# Computational notebook: a two-helix minibinder against an Alphaproteobacterial cyclase/dehydrase

Target, cyclase/dehydrase from Alphaproteobacteria: MFRYAVHRPLPFAVEDVFDLVADVERYPEFVPGWISARVVARSENAYGTDQTVRMRFLRQNFRTLTTLMPYEAIDVTASQPPFRRLTILWRFRRQENGSFVSLEFLCEMRSRTLQALLNRFGPEDVEAMISAFEHRAREILPRRA

Binder, first template: SPNENETEEERESRERARKGMMRMIQLMLLAAYLYQNAESEEDEEELEAEAVKEYLSFVKELQ

Co-folded model of the target and the binder:
Amino acid sequence: MFRYAVHRPLPFAVEDVFDLVADVERYPEFVPGWISARVVARSENAYGTDQTVRMRFLRQNFRTLTTLMPYEAIDVTASQPPFRRLTILWRFRRQENGSFVSLEFLCEMRSRTLQALLNRFGPEDVEAMISAFEHRAREILPRRA
Amino acid sequence: SPNENETEEERESRERARKGMMRMIQLMLLAAYLYQNAESEEDEEELEAEAVKEYLSFVKELQ
Repeated sequence: MFRYAVHRPLPFAVEDVFDLVADVERYPEFVPGWISARVVARSENAYGTDQTVRMRFLRQNFRTLTTLMPYEAIDVTASQPPFRRLTILWRFRRQENGSFVSLEFLCEMRSRTLQALLNRFGPEDVEAMISAFEHRAREILPRRA
Repeated sequence: SPNENETEEERESRERARKGMMRMIQLMLLAAYLYQNAESEEDEEELEAEAVKEYLSFVKELQ
């Protein structure tokens, strides 16, 4: 099982960072390998996402479920192959000059061999996920001093 | 653009974040490929070995 929780302050409003993370259809603009993402089966505070990802010669479609607590939490889950369990739990809290963003990444793969490769990753790799969104935020959002 | 005045440290941080995501995404793609193409336990073992090789090759190229 690969599981880490990381956090960092960001100089952006909670609403703006939350909306950036929740807008999965824009991921192809900045997430490496994302070709497309389409929201399906939408309800008030949940949606499915069908996404196509490619890197080198590998191309795969993934389906995830997203659950929202507006401006507080974003939970992304998948339990279909190749995962036994995938959870990506975002938490957002207000701060005087921006936001405090937390991310817990949990991944159990069906393959024990590939799980062993994943287990070589560390908390710095989960931190990189927040950093990727931070770099996108610096490009498109106003700062909160 | 805010990135117009990016420092060397900021640029290195951006590149590390991008590469970290690429490694994890590649591993997820290999896992999906294995699931879709393994037809037996023997196939699975062979495909897992090839996936490890492809992942390590990818990591080398990315550096």

Every structure and every outcome below is a computed prediction; nothing here was measured in an assay.

## 1. I25→T, M28→Y, V52→A

Binder helix 1 carries two of these mutations. In the template, I25 touches the target's W34 and M55, and M28 touches the target's F83. V52, on helix 2, only grazes the target's T113 and L117.

The mutant is predicted to bind worse, so the template stays. T25 keeps M55 but loses W34, while Y28 reaches Q60, F62, P82 and F83. A52 grazes the same two residues as before. The shorter, more polar threonine may cost some greasy contact, but with three mutations together the cause stays open.

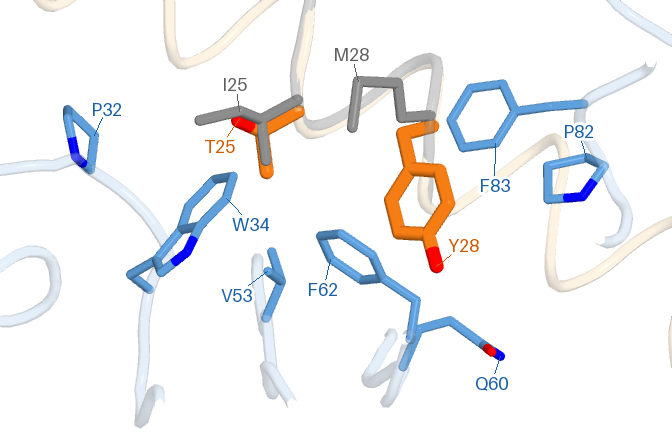
Close-up of M28→Y and I25→T near target residues P32, W34, V53, Q60, F62, P82 and F83, with the old side chain in gray, the new one in orange and the target in blue. Each close-up shows one of several predicted models, with close polar atoms joined by dashes; the text goes by what most predictions agree on, which may be fewer bonds.

## 2. L29→A, A31→S

Both positions are on binder helix 1. L29 lies across the target's strand residues V53, R54, M55, L58, Q60 and F62. A31 sits against the target's P82 and M109.

This mutant underperforms in silico by a wide margin, and the template is kept. A29 retains only Q60, whereas S31 holds both of its old contacts. Stripping a large hydrophobic side chain down to a methyl group probably leaves the strand surface poorly covered, though the serine was not tested separately.

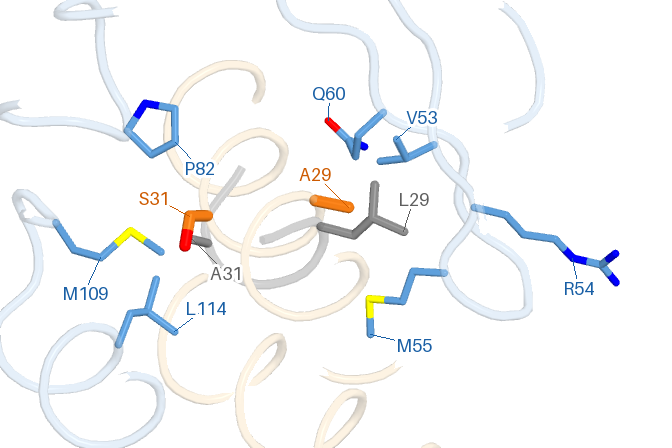
Close-up of L29→A and A31→S near target residues V53, R54, M55, Q60, P82, M109 and L114.

## 3. Q26→F, L56→Y

Q26, on binder helix 1, makes only slight contact with the target's M55, R56 and L58. L56, on helix 2, has no lasting contact with the target.

By the score the mutant is superior, and both mutations enter the template. F26 now rests firmly on M55, R56 and L58, and Y56 gains the target's L117. A plausible reason is that aromatic rings offer more hydrophobic surface to these neighbors than glutamine does at 26. The pair was tested together, so the gain cannot be divided between them.

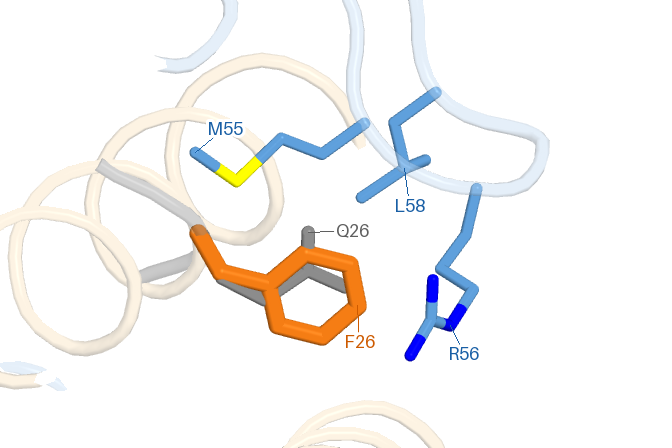
Close-up of Q26→F near target residues M55, R56 and L58.

## 4. M28→I, Y56→F

In the current template, M28 on binder helix 1 touches the target's F83 and F105. Y56 on helix 2 touches the target's L117.

The computed binding is about level with the template, which therefore stands. I28 keeps F83 and trades F105 for F62, and F56 still meets L117. Both replacements remain hydrophobic, which may be why so little changes; the tyrosine's hydroxyl does not look essential here.

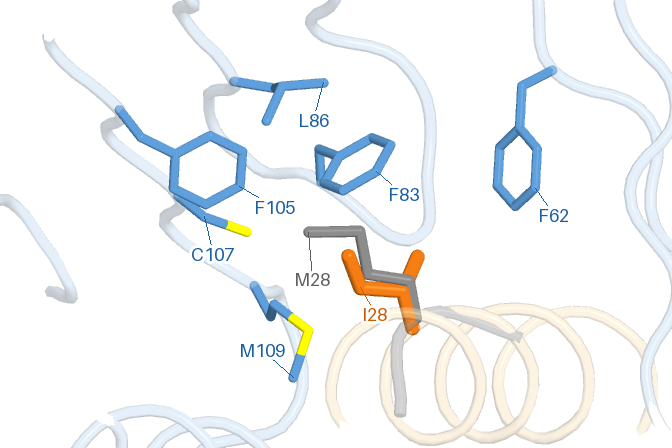
Close-up of M28→I near target residues F62, F83, L86, F105, C107 and M109.

## 5. P2→G, L30→I, Y56→F

P2, in the binder's N-terminal loop, brushes the target's E139. L30 on helix 1 contacts the target's L58, and Y56 on helix 2 contacts the target's L117.

The mutant is expected to be a weaker binder, and none of its mutations is adopted. G2 loses the slight touch on E139, I30 keeps L58 and adds L114, and F56 keeps L117. These contacts do not account for the drop, since the only loss is a minor one.

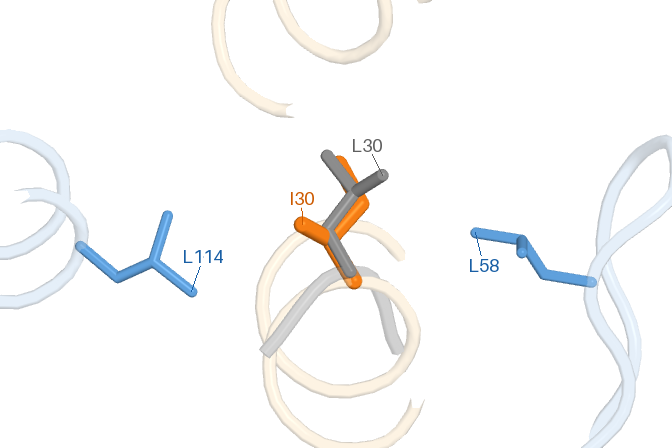
Close-up of L30→I near target residues L58 and L114.

## 6. E8→P, M24→L, Y35→E, Y55→F

Three of these positions are on binder helix 1. E8 does not touch the target, M24 reaches the target's F2, F105, L118, F121 and M129, and Y35 lies against the target's P81 and P82. On helix 2, Y55 meets the target's L117 and F121.

The mutant outperforms the template in silico, and all four mutations are carried forward. P8 remains free of the target. L24 holds F105 and gains D125, including a hydrogen bond from its backbone. E35 keeps both prolines and forms a salt bridge with the target's R110, while F55 keeps both of its contacts. The new pairing of opposite charges at R110 may help, but no single mutation is isolated.

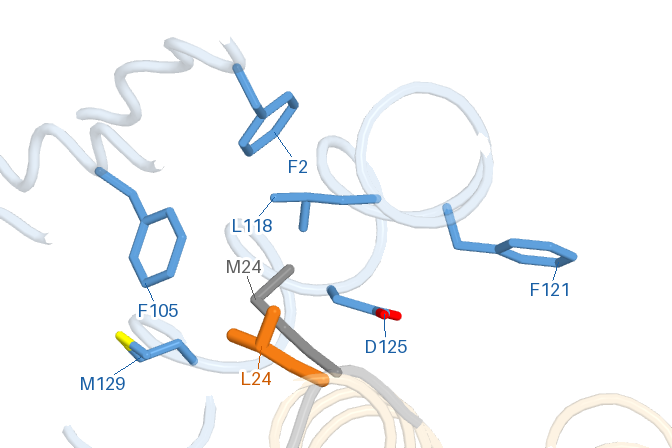
Close-up of M24→L near target residues F2, F105, L118, F121, D125 and M129.

## 7. R16→N, E35→L, F58→L

R16, on binder helix 1, grazes the target's A128. E35, also on helix 1, touches the target's P81 and P82 and is salt-bridged to R110. F58, on helix 2, covers the target's M55 and R56.

The mutations are predicted to destabilize the complex, so the template does not change. N16 loses its slight contact, L35 keeps the prolines without the salt bridge, and L58 keeps R56 but not M55. Replacing an acid beside a target arginine with a neutral side chain could be costly, as could the smaller side chain at 58.

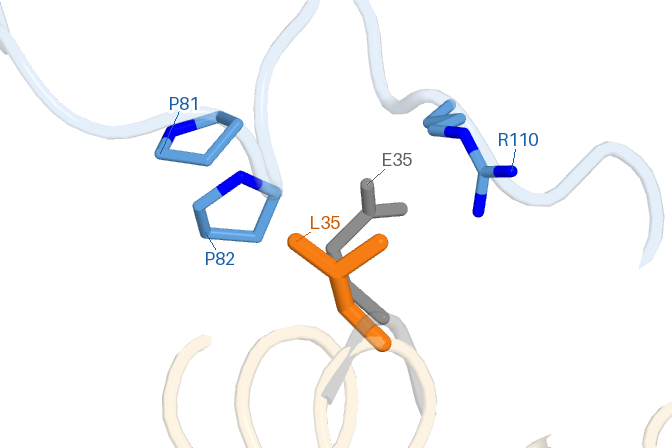
Close-up of E35→L near target residues P81, P82 and R110.

## 8. R18→V, A31→V, E48→Y

On binder helix 1, R18 touches the target's P32 and A31 touches the target's P82 and M109. E48, on helix 2, hydrogen-bonds to the target's S111 and T113.

By the score this mutant is inferior, and the template is retained. V18 only skims P32. V31 keeps M109, loses P82 and picks up L114 and L117. Y48 contacts T113, A116 and L117 and hydrogen-bonds to R120, but gives up the bonds to S111 and T113. One possibility is that the added bulk disturbs the fit; the extra contacts clearly do not bring a better prediction.

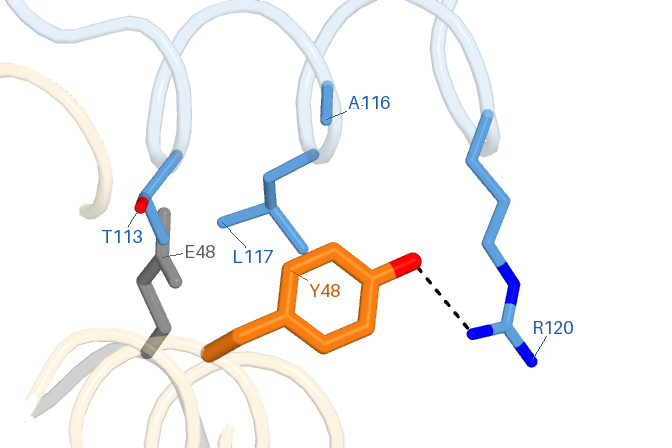
Close-up of E48→Y near target residues T113, A116, L117 and R120, with the old binder laid onto the new pose.

## 9. F26→Y, L29→M, Y56→L, E61→D

On binder helix 1, F26 covers the target's M55, R56 and L58, while L29 contacts V53, M55, L58 and Q60. On helix 2, Y56 touches the target's L117 and F121 and hydrogen-bonds to R120, and E61 is salt-bridged to R56.

The mutant is predicted to bind about as well as the template, which remains in use. Y26 keeps all three contacts, M29 keeps its four and adds R54 and F62, and D61 keeps the salt bridge. L56 loses its hold on the target altogether. The first three swaps preserve ring, greasy bulk and charge respectively, which may offset what is lost at 56.

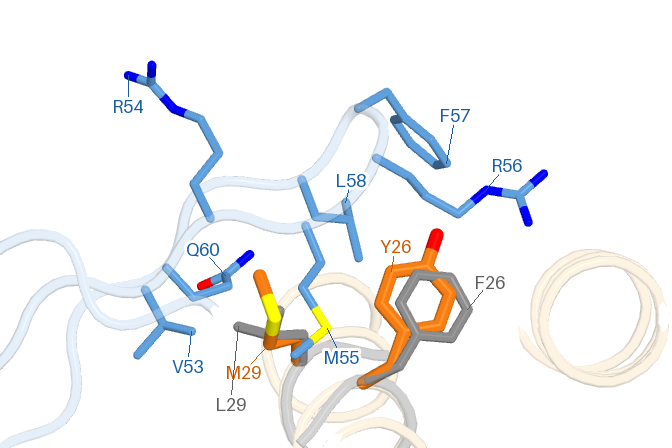
Close-up of L29→M and F26→Y near target residues V53, R54, M55, R56, F57, L58 and Q60.

## 10. R14→E, F26→S, E61→A

R14, on binder helix 1, touches the target's H135. F26, further along the same helix, covers the target's M55, R56 and L58. E61, on helix 2, is salt-bridged to the target's R56.

The complex is predicted to be strongly destabilized, and the template stands. E14 still meets H135, but S26 only skims M55 and L58, and A61 has little left of its contact with R56. Losing a large ring and a charge partner side by side is a likely reason, although the two losses are not separated.

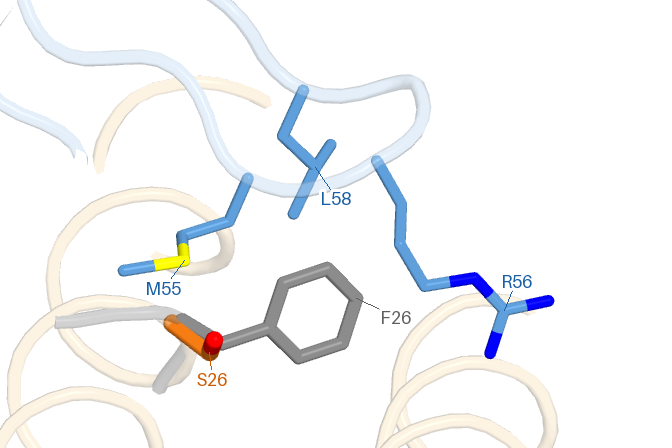
Close-up of F26→S near target residues M55, R56 and L58.

## 11. E15→I, M28→F, E44→R

E15, on binder helix 1, is clear of the target. M28, on the same helix, touches the target's F83 and L86. E44, on helix 2, just grazes the target's S111.

The mutant is expected to be a stronger binder, and all three mutations join the template. F28 holds F83 and reaches the target's strand residues F105, C107 and M109. I15 still has no contact, and R44 grazes S111 as before. The aromatic ring among hydrophobic neighbors is the most visible change, but the other two mutations may also contribute.

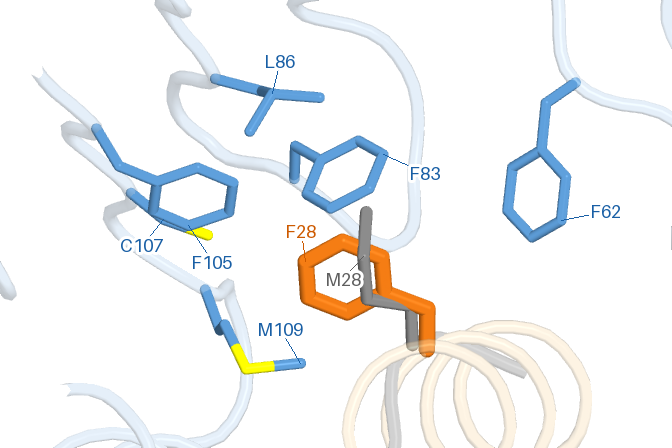
Close-up of M28→F near target residues F62, F83, L86, F105, C107 and M109.

## 12. E35→D, E48→D, E54→H, E61→T

E35, on binder helix 1, touches the target's P81, P82 and R110. The other three are on helix 2: E48 hydrogen-bonds to the target's S111 and T113, while E54 and E61 are both salt-bridged to R56. E54 also contacts F57.

The mutant underperforms in silico, leaving the template as it was. D35 keeps only P81, and D48 preserves both hydrogen bonds. H54 keeps F57 without the salt bridge, and T61 merely brushes R56. Removing both acids that face a target arginine probably weakens the modelled attraction there.

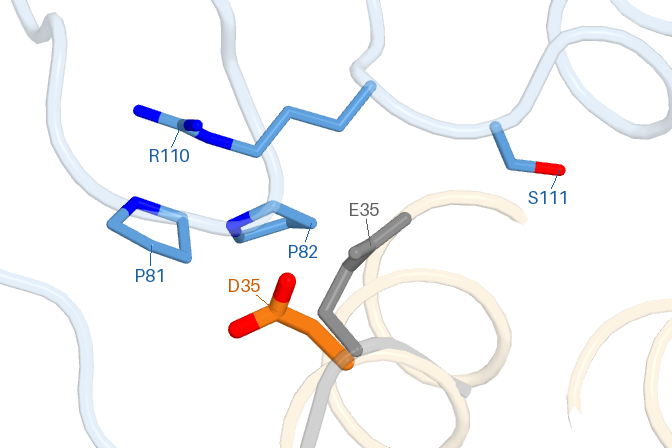
Close-up of E35→D near target residues P81, P82, R110 and S111.

## 13. L34→R, E54→D

L34, on binder helix 1, sits against the target's L114. E54, on helix 2, is salt-bridged to the target's R56 and touches F57.

The mutant is predicted to bind worse and is set aside. R34 leaves L114 and contacts the target's S111. D54 loses the salt bridge and F57, grazing R56 only. The shorter acid may not reach as well, and a charged side chain is a poor substitute for leucine beside L114; either could matter.

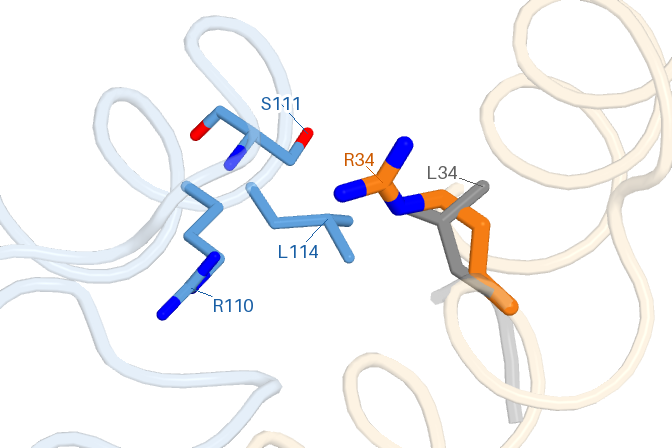
Close-up of L34→R near target residues R110, S111 and L114.

## 14. E35→G, E54→V, E61→V

On binder helix 1, E35 touches the target's P81, P82 and R110. On helix 2, E54 and E61 are salt-bridged to the target's R56, and E54 also touches F57.

By the score the mutant is inferior, so the template carries on unchanged. G35 and V61 no longer contact the target, and V54 keeps F57 alone. Three acids disappear near target arginines, and that lost charge pairing is the simplest explanation, though it cannot be assigned to one position.

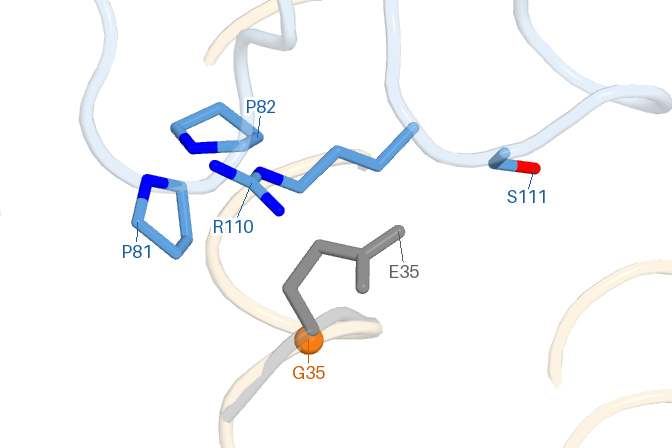
Close-up of E35→G near target residues P81, P82, R110 and S111.

## 15. R11→K, I25→T

Both positions are on binder helix 1. R11 does not touch the target, and I25 contacts the target's P32, W34 and M55.

Predicted binding is practically unchanged, and the template is kept. K11 remains away from the target. T25 retains W34 and M55 and loses P32. Keeping most of the contact may be enough for threonine to be tolerated here.

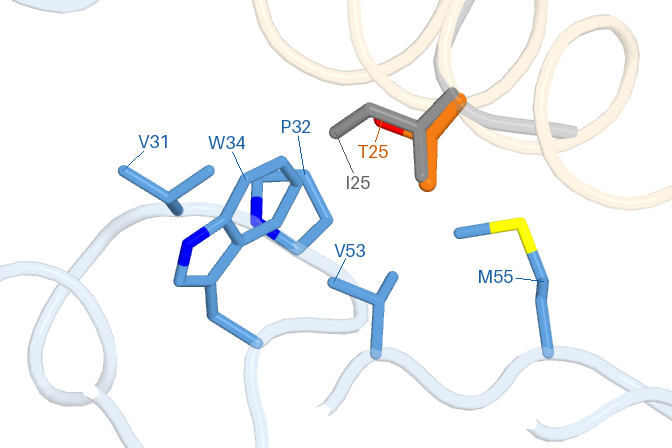
Close-up of I25→T near target residues V31, P32, W34, V53 and M55.

## 16. R18→A, E35→D

R18 and E35 are both on binder helix 1. The first touches the target's P32, the second the target's P81, P82 and R110.

The mutant scores about even with the template, which is not replaced. A18 barely reaches P32, and D35 keeps the two prolines but not R110. The arginine's contact with P32 seems to contribute little to the prediction, and D35 still carries a negative charge.

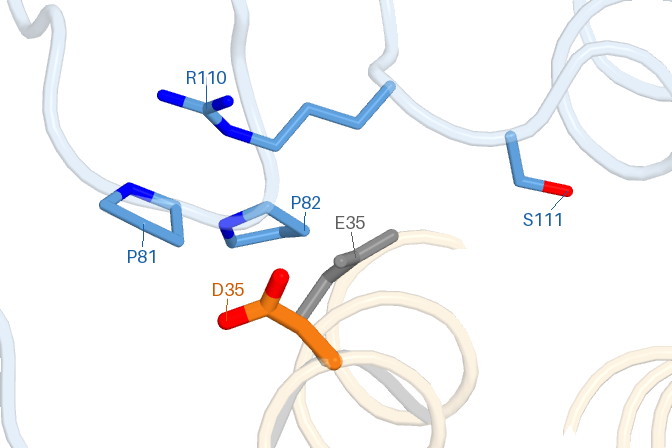
Close-up of E35→D near target residues P81, P82, R110 and S111.

## 17. E10→Y, M22→K, A31→Y

All three positions are on binder helix 1. E10 grazes the target's H135, M22 touches P32 and M55, and A31 touches P82.

The mutations are predicted to destabilize the complex, and the template survives. Y10 gains H135 and R138, while K22 keeps P32 and M55. Y31 touches P82, F83, M109, S111 and L114, and its side chain hydrogen-bonds to the target's backbone at P82 and R110. The contact list grows, so it does not explain the drop; a charged lysine between hydrophobic neighbors is one possible cost.

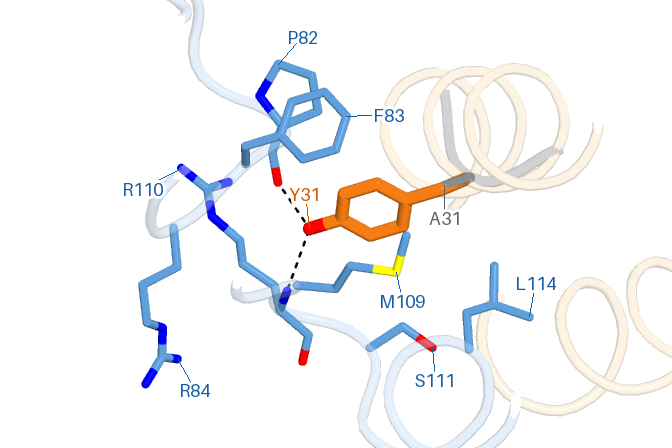
Close-up of A31→Y near target residues P82, F83, R84, M109, R110, S111 and L114.

## 18. L24→I, A32→S, E35→G, F55→I

On binder helix 1, L24 contacts the target's F105 and D125, A32 contacts Q60, F62 and P82, and E35 contacts P81, P82 and R110. On helix 2, F55 meets the target's L117 and F121.

The mutant is expected to be a much weaker binder, and the template holds. I24 swaps F105 for F121, S32 loses P82, and G35 loses all contact. I55 still meets L117 and F121. Elsewhere, binder R23 loses its salt bridge with the target's E124. The loss of charge pairing and greasy contact fits the result, but four mutations share it.

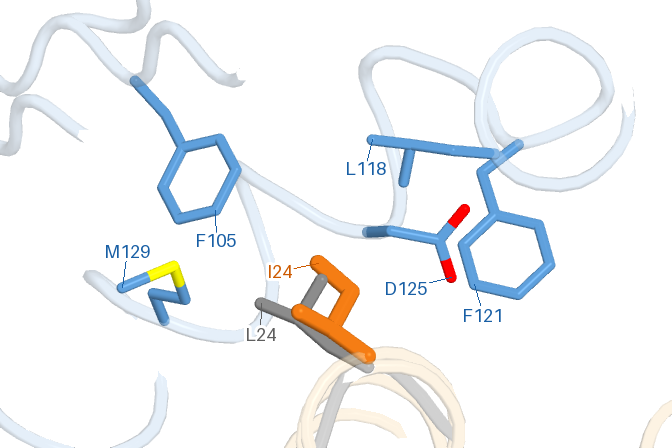
Close-up of L24→I near target residues F105, L118, F121, D125 and M129.

## 19. R14→A, F28→Y

Both positions are on binder helix 1. R14 touches the target's H135 and bonds to it through its backbone. F28 contacts the target's F83, F105, C107 and M109.

The mutant and the template are predicted to bind about equally well, so the template remains. A14 keeps the contact and the backbone hydrogen bond. Y28 keeps F83 but exchanges the other three for Q60, F62 and P82. Both side chains at 28 are aromatic, which may be why one set of contacts can replace the other.

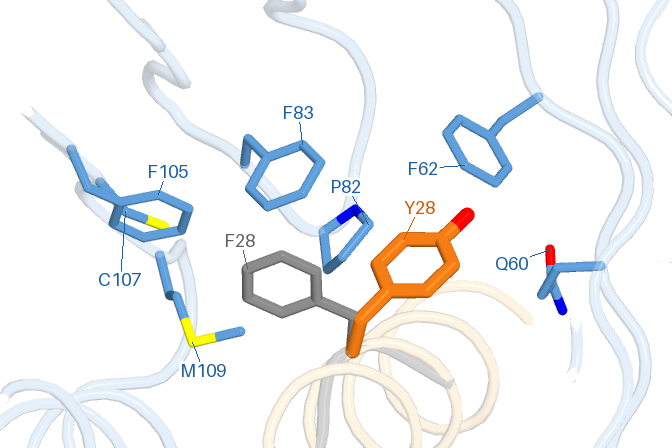
Close-up of F28→Y near target residues Q60, F62, P82, F83, F105, C107 and M109.

## The resulting template

The overall best is the mutant from trial 11. It carries Q26→F and L56→Y, then E8→P, M24→L, Y35→E and Y55→F, then E15→I, M28→F and E44→R, and it is predicted to bind far better than the first template.

Binder, best design: SPNENETPEERESRIRARKGMMRLIFLFLLAAYLEQNAESEEDREELEAEAVKEFYSFVKELQ

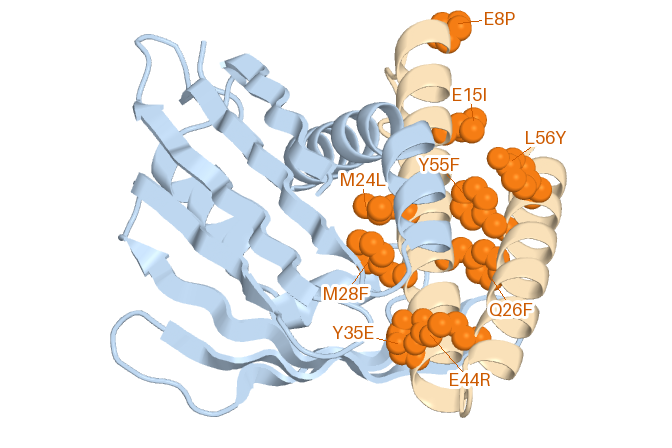
The whole final complex, with the target in pale blue, the binder in pale orange and the side chains that differ from the start as orange spheres.

## What this target wants from a binder

The predictions favor a greasy first helix lying across the target's strands and neighboring loops. Position 29 needs a large, flexible hydrophobic side chain: methionine stands in for leucine, while alanine coincides with a large loss. Position 26 favors an aromatic ring over M55, R56 and L58, with tyrosine tolerated and serine part of a far worse mutant. Position 28 accepts several hydrophobic side chains, and phenylalanine and tyrosine look equivalent in the best template.

Around this core, the predictions favor acids facing target arginines. Position 35 does best with an acid near R110; aspartate's results are mixed, and glycine or leucine appear only in weaker mutants. Positions 54 and 61 pair with R56. Aspartate is tolerated at 61, but every change at 54 came in a worse mutant, always alongside others. At 48, an acid keeps the hydrogen bonds to S111 and T113.

On the second helix, phenylalanine at 55 suits L117 and F121, while position 56 is forgiving. Positions 14 and 18 tolerate alanine, so their arginine side chains appear dispensable.

The predictions advise against shrinking 26 or 29, placing a charge at 34 or perhaps 22, and enlarging alanine 31. The last case carries a broader lesson: mutants that gained contacts at 31 and 48 still scored worse, so a longer contact list is not by itself a better design.